User: The target is a trigger factor C-terminal domain-containing protein from Mesangiospermae.

Target: MDDSLAGKLLPGCTTMDEVRERILERCKEVEKTAIEQATDNAILDQLAKMIEVDVPRALFQEQGQQLYGAKLLQLQAERKLDKDQLASLSSQRSVQAYLEDERENITRIIKQMLAVGEIFKSENLQYSTEQLIKEVENSVAEFKQYNQDYDEDNIKQKVQDVLEAAKVLEWLKENCTVEYIRQ

Starting minibinder: SDVVRVRLPGADEPEVAPVAGSGSVRRSLEAAEAALDIIDNFSDDESMEDMAARLSAAIQRFLTSR

This is the structural model for those sequences.
């Protein structure tokens, strides 16, 4: 194996063994991230099944509208919607169709949010104010990048919800059993 | 595809979730190992510059992808 190639393949490497180690390390990072996301999803789905409450109609409509709006913004950022399509999909008829088509999914997400919020409060969990500021700045920058209207107070609330959920998931993972099943 | 199985304290049954992109991750790992095996078995008679060009582009794409 010719170590003189290492720097050409990956700047900063001096031996081919370093190139191999860097590739393997990246593979492990990608796999770890995917497993952690699946673990988070499984935890959230289990939490939603443990909640036996009726979701108020107003909360359902508010959260469903926010989910639909976020979906439209994502499609716009991916350049899969033009102005005419966005206007058509923003109609009350389109919103209501989404709420009915996604009723079960929206209800599940609301139950997850309620469970996360209760655990965050009852376990006296905290997140970093510094991280909140940083993530709000990152989110605002993203809206500006895609020339999308935004409300910074709304962004702050969304970021707080995300950080809150992250702390709850971190705490729950310390107390759950997890099995990765390779197929 | 690969899955995780999770059980919270107090849950009656475990919950199962798919590992998103697990097939793509496995294929990427296999491609990376295959590329390194080619490098490890490179002989002096082969064009080193041609080999390096093909592998450098593929390796850099792999290191920057999900």
């Amino acid at each position: 194996m010719d170590d003189s190639l290492a720097g050409k393949l990956l700047p900063g490497c001096t031996t081919m063994d370093e190139v191999r180690e860097r590739i393997l390390e990246r593979c492990k990072e990608v796999e770890k991230t995917a497993i952690e996301q699946a673990t988070d999803n499984a935890i959230l789905d289990q939490l939603a099944k443990m909640i036996e409450v009726d979701v108020p109609r107003a909360l359902f409509q508010e959260q469903g509208q926010q989910l639909y709006g976020a979906k439209l913004l994502q499609l716009q950022a991916e350049r899969k919607l033009d102005k005419d399509q966005l206007a058509s999909l923003s109609s009350q008829r389109s919103v209501q169709a989404y709420l009915e088509d996604e009723r079960e999914n929206i209800t599940r997400i609301i139950k997850q949010m309620l469970a996360v919020g209760e655990i965050f409060k009852s376990e006296n969990l905290q997140y970093s104010t510094e991280q909140l500021i940083k993530e709000v700045e990152n989110s605002v920058a993203e809206f500006k990048q895609y020339n999308q209207d935004y409300d910074e107070d709304n962004i702050k609330q969304k970021v707080q919800d995300v950080l809150e959920a992250a702390k709850v998931l971190e705490w729950l993972k310390e107390n759950c059993t997890v099995e990765y099943i390779r197929q | 595809s690969d899955v995780v199985r999770v059980r919270l304290p107090g849950a009656d049954e475990p919950e199962v979730a798919p590992v998103a992109g697990s097939g793509s991750v496995r294929r990427s790992l296999e491609a990376a190992e295959a590329a390194l095996d080619i490098i490890d078995n490179f002989s002096d008679d082969e064009s080193m510059e041609d080999m390096a060009a093909r592998l450098s582009a593929a390796i850099q794409r792999f290191l920057t992808s999900r």

Reply: All structures and outcomes here come from computed predictions, not measurements.

User: The first trial combines p.Arg5Gln, p.Glu15Arg and p.Phe62Tyr. Binder Arg5 and Glu15 form salt bridges with target Glu179 and Lys49, while Phe62 touches target Ile23. Would this improve predicted binding?

Reply: No, it is a large setback, with no reliable pose. Losing the salt bridges may contribute, but the edits cannot be separated.

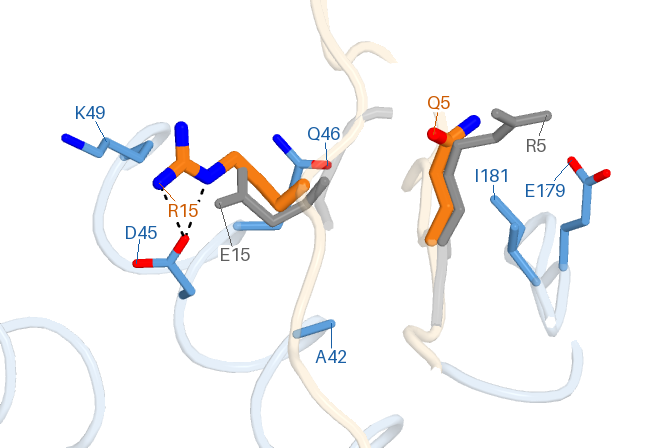
Edits p.Arg5Gln and p.Glu15Arg near target Glu179, Asp45 and Lys49, with old side chains gray, new ones orange and target residues blue. The close-ups each come from a single predicted structure, whose polar contacts are dashed; a bond that most other predictions lack is treated as absent in the text.

User: Take p.Val6Ile, where the first-strand valine contacts target Thr39, Ala42, Cys176 and Val178. Should we expect weaker binding?

Reply: No, comparable binding is expected. Isoleucine trades target Thr39 and Cys176 for Ile43 and Gln46, apparently shifting the packing without improving it.

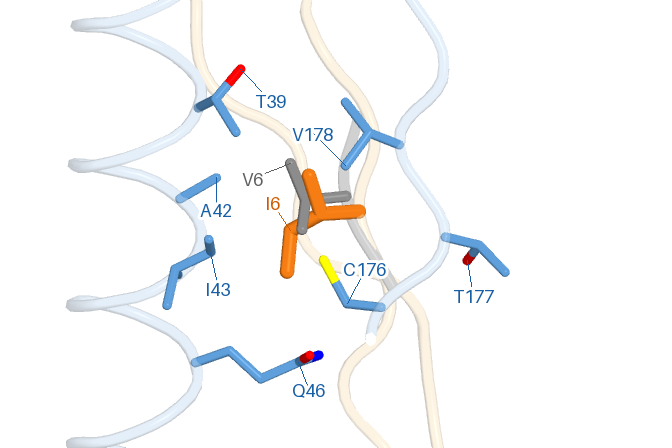
Edit p.Val6Ile amid target Thr39, Ala42, Ile43 and Val178.

User: On the same strand, Val4 rests against target Ala38 and Tyr180. What is the verdict on p.Val4Ile?

Reply: No real change is predicted. Isoleucine also reaches target Ile35 and Thr39, so there seems to be room, but little reward for filling it.

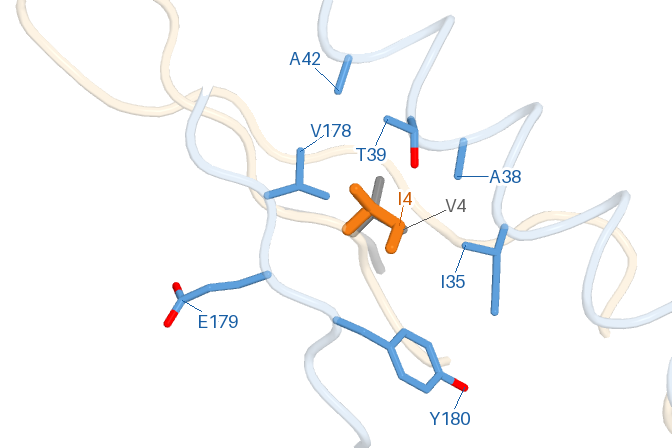
Edit p.Val4Ile beside target Ile35, Ala38, Thr39 and Tyr180.

User: Binder Pro9 touches target Asn175, Ala17 touches target Ala42, and Val25 meets target Val30 and Glu31. Are p.Pro9His, p.Ala17Tyr and p.Val25His a gain or a loss?

Reply: Neither, by prediction. His9 adds a backbone hydrogen bond to target Asn175, and Tyr17 spreads over target Ala38, Asn41 and Asp45. His25 loses target Glu31, so gains and losses may cancel.

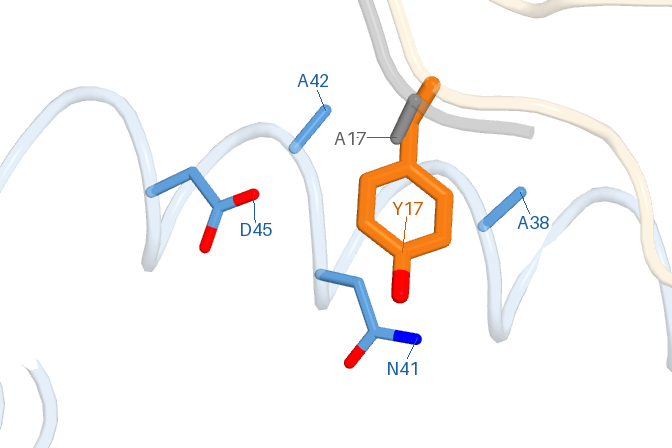
Edit p.Ala17Tyr against target Ala38, Asn41, Ala42 and Asp45.

User: Would p.Val6Trp, p.Ala20Ile and p.Asp40Met improve our design? Binder Val6 nestles by target Ala42 and Val178, Ala20 grazes target Ala34, and Asp40 pairs with target Arg20.

Reply: No, a large setback is predicted, without a dependable pose. Tryptophan may overcrowd valine's site, and methionine cannot keep the salt bridge.

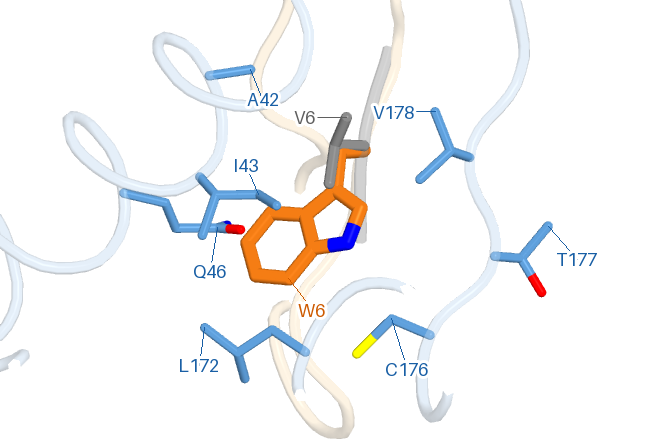
Edit p.Val6Trp among target Ala42, Ile43, Leu172 and Val178.

User: Binder Arg26, in the first helix, lies near the like-charged target Arg182. Should p.Arg26Lys bind less well?

Reply: No, similar binding is anticipated. Lysine makes no lasting target contact, suggesting the repulsion matters little.

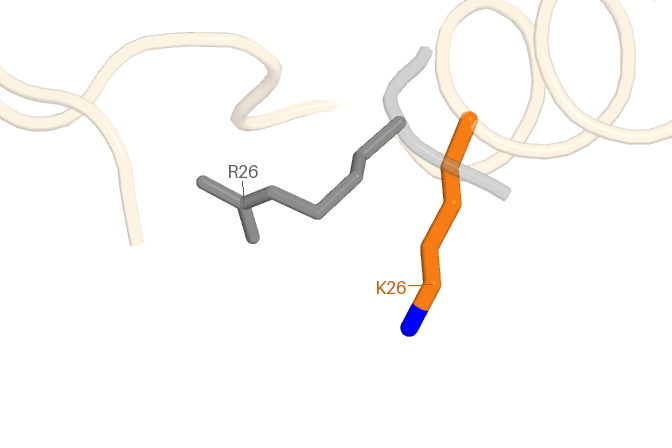
Edit p.Arg26Lys, with the old binder overlaid on the new pose and no target residue close enough to draw.

User: What about p.Val6Thr, p.Pro14His and p.Leu29Phe? Besides Val6's hydrophobic packing, binder Pro14 brushes target Gln46 and Leu29 contacts target Cys27.

Reply: Unfavorable: predicted binding weakens, and the pose is uncertain. Threonine's hydroxyl may suit that nonpolar site poorly, though either other edit could be responsible.

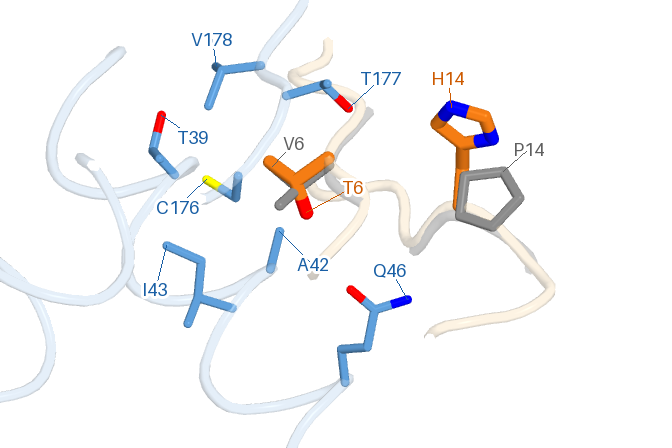
Edits p.Val6Thr and p.Pro14His near target Ala42, Gln46 and Val178.

User: Gain or loss for p.Pro9Phe, p.Pro14Leu and p.Arg26Glu? The binder's loop prolines sit by target Asn175 and Gln46, and Arg26 by target Arg182.

Reply: A predicted loss, with no trustworthy pose to explain it. Removing both prolines might loosen the loop, although Pro9 was replaced earlier without a net cost.

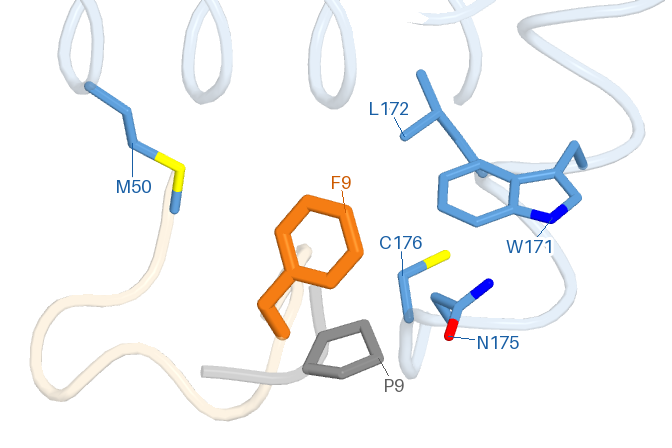
Edit p.Pro9Phe near target Met50, Trp171, Leu172 and Asn175.

User: Binder Arg7 hydrogen-bonds to target Thr177, backbone to backbone. Would p.Arg7Met be an improvement?

Reply: No, the prediction is a lateral change. The bond persists, presumably because it needs no particular side chain.

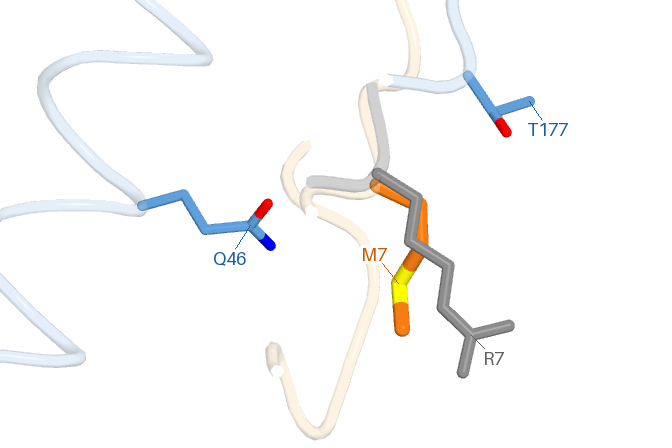
Edit p.Arg7Met beside target Thr177 and Gln46.

User: Next come p.Val25Tyr, p.Met51Phe and p.Phe62Leu, all in helices. Binder Val25 meets target Val30 and Glu31, Met51 has no stable contact, and Phe62 touches target Ile23. Is weaker binding expected?

Reply: No, better binding is expected, making this the best design so far. Tyr25 adds target Ala34, and Phe51 reaches target Leu5. Leu62 keeps target Ile23, adds packing with target Arg26 and hydrogen-bonds to it through the binder's backbone. Broader coverage of the target's helices probably helps, though no single edit can be credited.

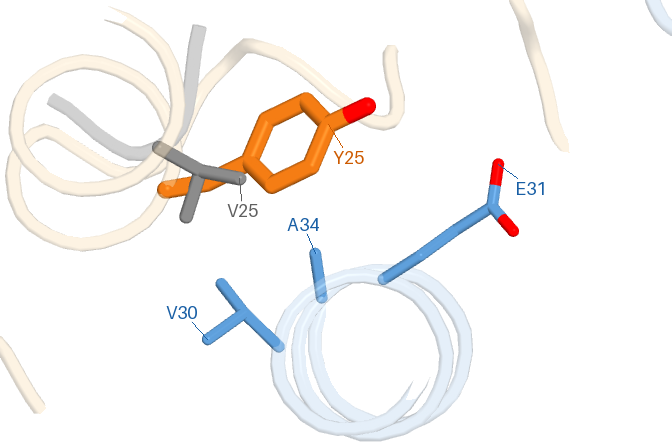
Edit p.Val25Tyr by target Val30, Glu31 and Ala34, with the old binder overlaid on the new pose.

User: On that design, Ala32 in the first helix only skims target Ile23 and Cys27. What is the verdict on p.Ala32Gly?

Reply: Favorable: predicted binding strengthens, and the edit carries forward. Glycine itself hardly touches the target, but binder Ala35, Leu36 and Leu62 gain contacts with target Ile23, Leu24 and Cys27, respectively. Removing the methyl may let the helices settle closer, outweighing glycine's usual cost in a helix.

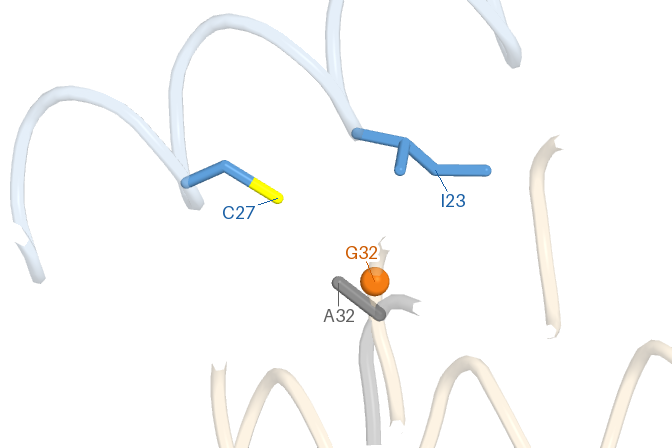
Edit p.Ala32Gly facing target Ile23 and Cys27.

User: Are p.Glu15Ala, p.Pro18Asn and p.Ser56Asp a gain or a loss? On the second strand, Glu15 pairs with target Lys49 near the like-charged Asp45, and Pro18 grazes target Ala38. Binder Ser56 brushes target Leu9.

Reply: A wash in the prediction, so none is kept. Ala15 retains target Ala42 and Gln46, Asn18 stays peripheral, and Asp56 packs against target Leu9. Losing attraction and repulsion together at position 15 may balance out.

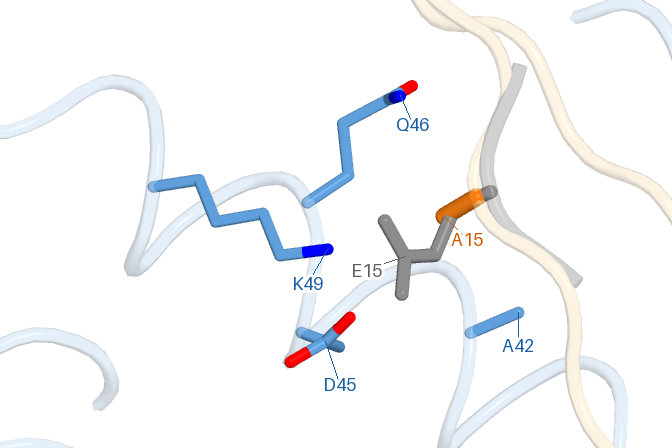
Edit p.Glu15Ala near target Ala42, Asp45, Gln46 and Lys49.

User: Would p.Ala11Lys, p.Leu36Ala and p.Leu62Met beat the best design so far? Binder Ala11 touches target Gln46, Leu36 covers target Arg20, Ile23 and Leu24, and Leu62 meets target Ile23, Arg26 and Cys27.

Reply: No, they are a predicted setback. Lys11 scarcely reaches target Gln46, Ala36 keeps only target Arg20, and Met62 loses target Arg26. Binder Leu8 also loses its hydrogen bond to target Gln46. Thinner packing around target Ile23 is a plausible cause.

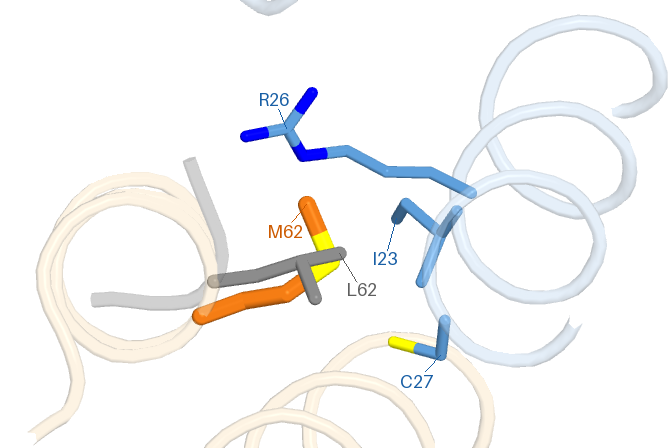
Edit p.Leu62Met by target Ile23, Arg26 and Cys27, with the old binder overlaid on the new pose.

User: Binder Ser22 and Gly23, at the first helix's start, and Phe42, in the loop after it, make no consistent target contact. Should p.Ser22Asn, p.Gly23Pro and p.Phe42Tyr weaken binding?

Reply: No, stronger binding is predicted, and this becomes the best design so far. Asn22 hydrogen-bonds to target Gln37, Tyr42 lies against target Met1, and binder Tyr25 gains target Thr33 and Gln37. Pro23 stays clear of the target but may steady the helix's first turn. Their separate contributions are unknown.

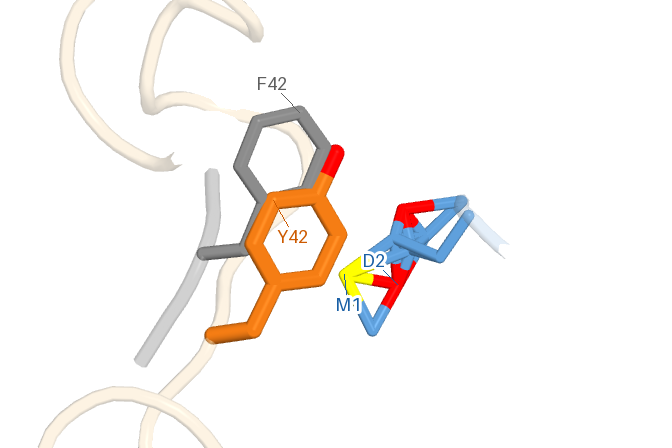
Edit p.Phe42Tyr beside target Met1 and Asp2.

User: What is the verdict on p.Glu15Tyr, p.Ser56Ile and p.Leu63Gln? Binder Glu15 pairs with target Lys49, Ser56 skims target Leu9, and Leu63 skims target Leu10 and Arg26.

Reply: Unfavorable: weaker predicted binding. Tyr15 swaps the salt bridge for a hydrogen bond to target Asp45, Ile56 contacts target Leu9, and Gln63 remains marginal. Binder Val4, Val6 and Leu8 lose target Thr39, Ile43 and Met50, respectively, so disturbed packing along the strand may outweigh the additions.

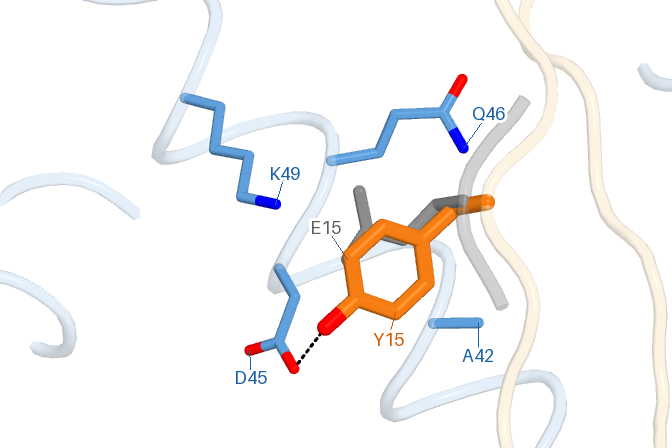
Edit p.Glu15Tyr against target Ala42, Asp45, Gln46 and Lys49.

User: Gain or loss for p.Ala11Lys, p.Pro18Ala and p.Leu62Phe? Binder Ala11 touches target Gln46, Pro18 grazes target Ala38, and Leu62 meets target Ile23, Arg26 and Cys27.

Reply: A predicted loss. Phe62 keeps leucine's partners and Ala18 stays peripheral, but Lys11 again slips from target Gln46, and binder Glu13 loses its backbone hydrogen bond there. Lysine may unsettle this loop, though it is never tested alone.

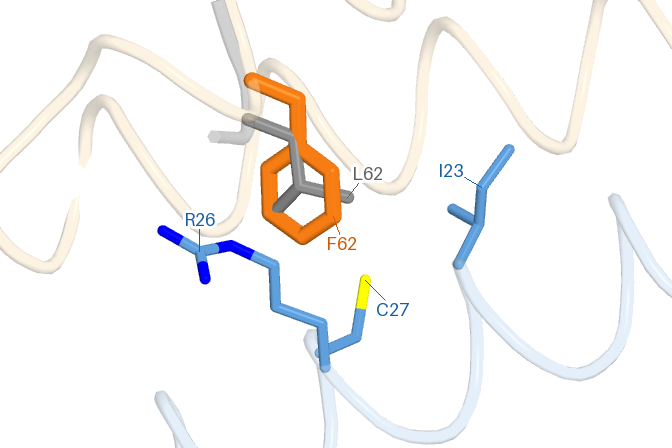
Edit p.Leu62Phe against target Ile23, Arg26 and Cys27.

User: Which design is best overall, and what does this target want?

Reply: The best carries p.Ser22Asn, p.Gly23Pro, p.Val25Tyr, p.Ala32Gly, p.Phe42Tyr, p.Met51Phe and p.Phe62Leu. Its modelled interface is confident, and its predicted binding is far better than the starting design's.

Final sequence: SDVVRVRLPGADEPEVAPVAGNPSYRRSLEAGEAALDIIDNYSDDESMEDFAARLSAAIQRLLTSR

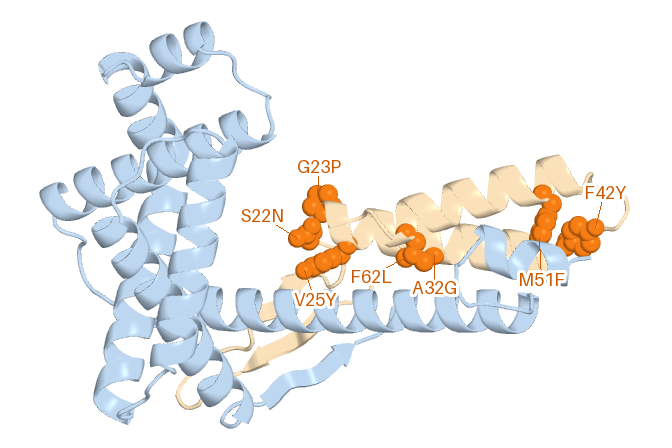
The final complex, with the target pale blue, the binder pale orange and changed side chains as orange spheres.

The predictions favor a binder strand pairing through its backbone at positions 3, 5 and 7 with target Ile181, Glu179 and Thr177. Valine or isoleucine suits binder positions 4 and 6, while Leu8 packs among target Ile43, Leu47, Met50 and Leu172, and the following loop holds target Gln46.

On the binder's helices, they favor glycine at 32, leucines at 36 and 62 around target Ile23, and Asp40 opposite target Arg20. Aromatics at binder positions 25, 42 and 51 cover target Val30, Met1 and Leu5, with binder Asn22 bonding to target Gln37.

The binder changes to avoid, each seen only in combination, are tryptophan or threonine at 6, lysine at 11, alanine at 36, arginine or tyrosine at 15, and replacing Pro14.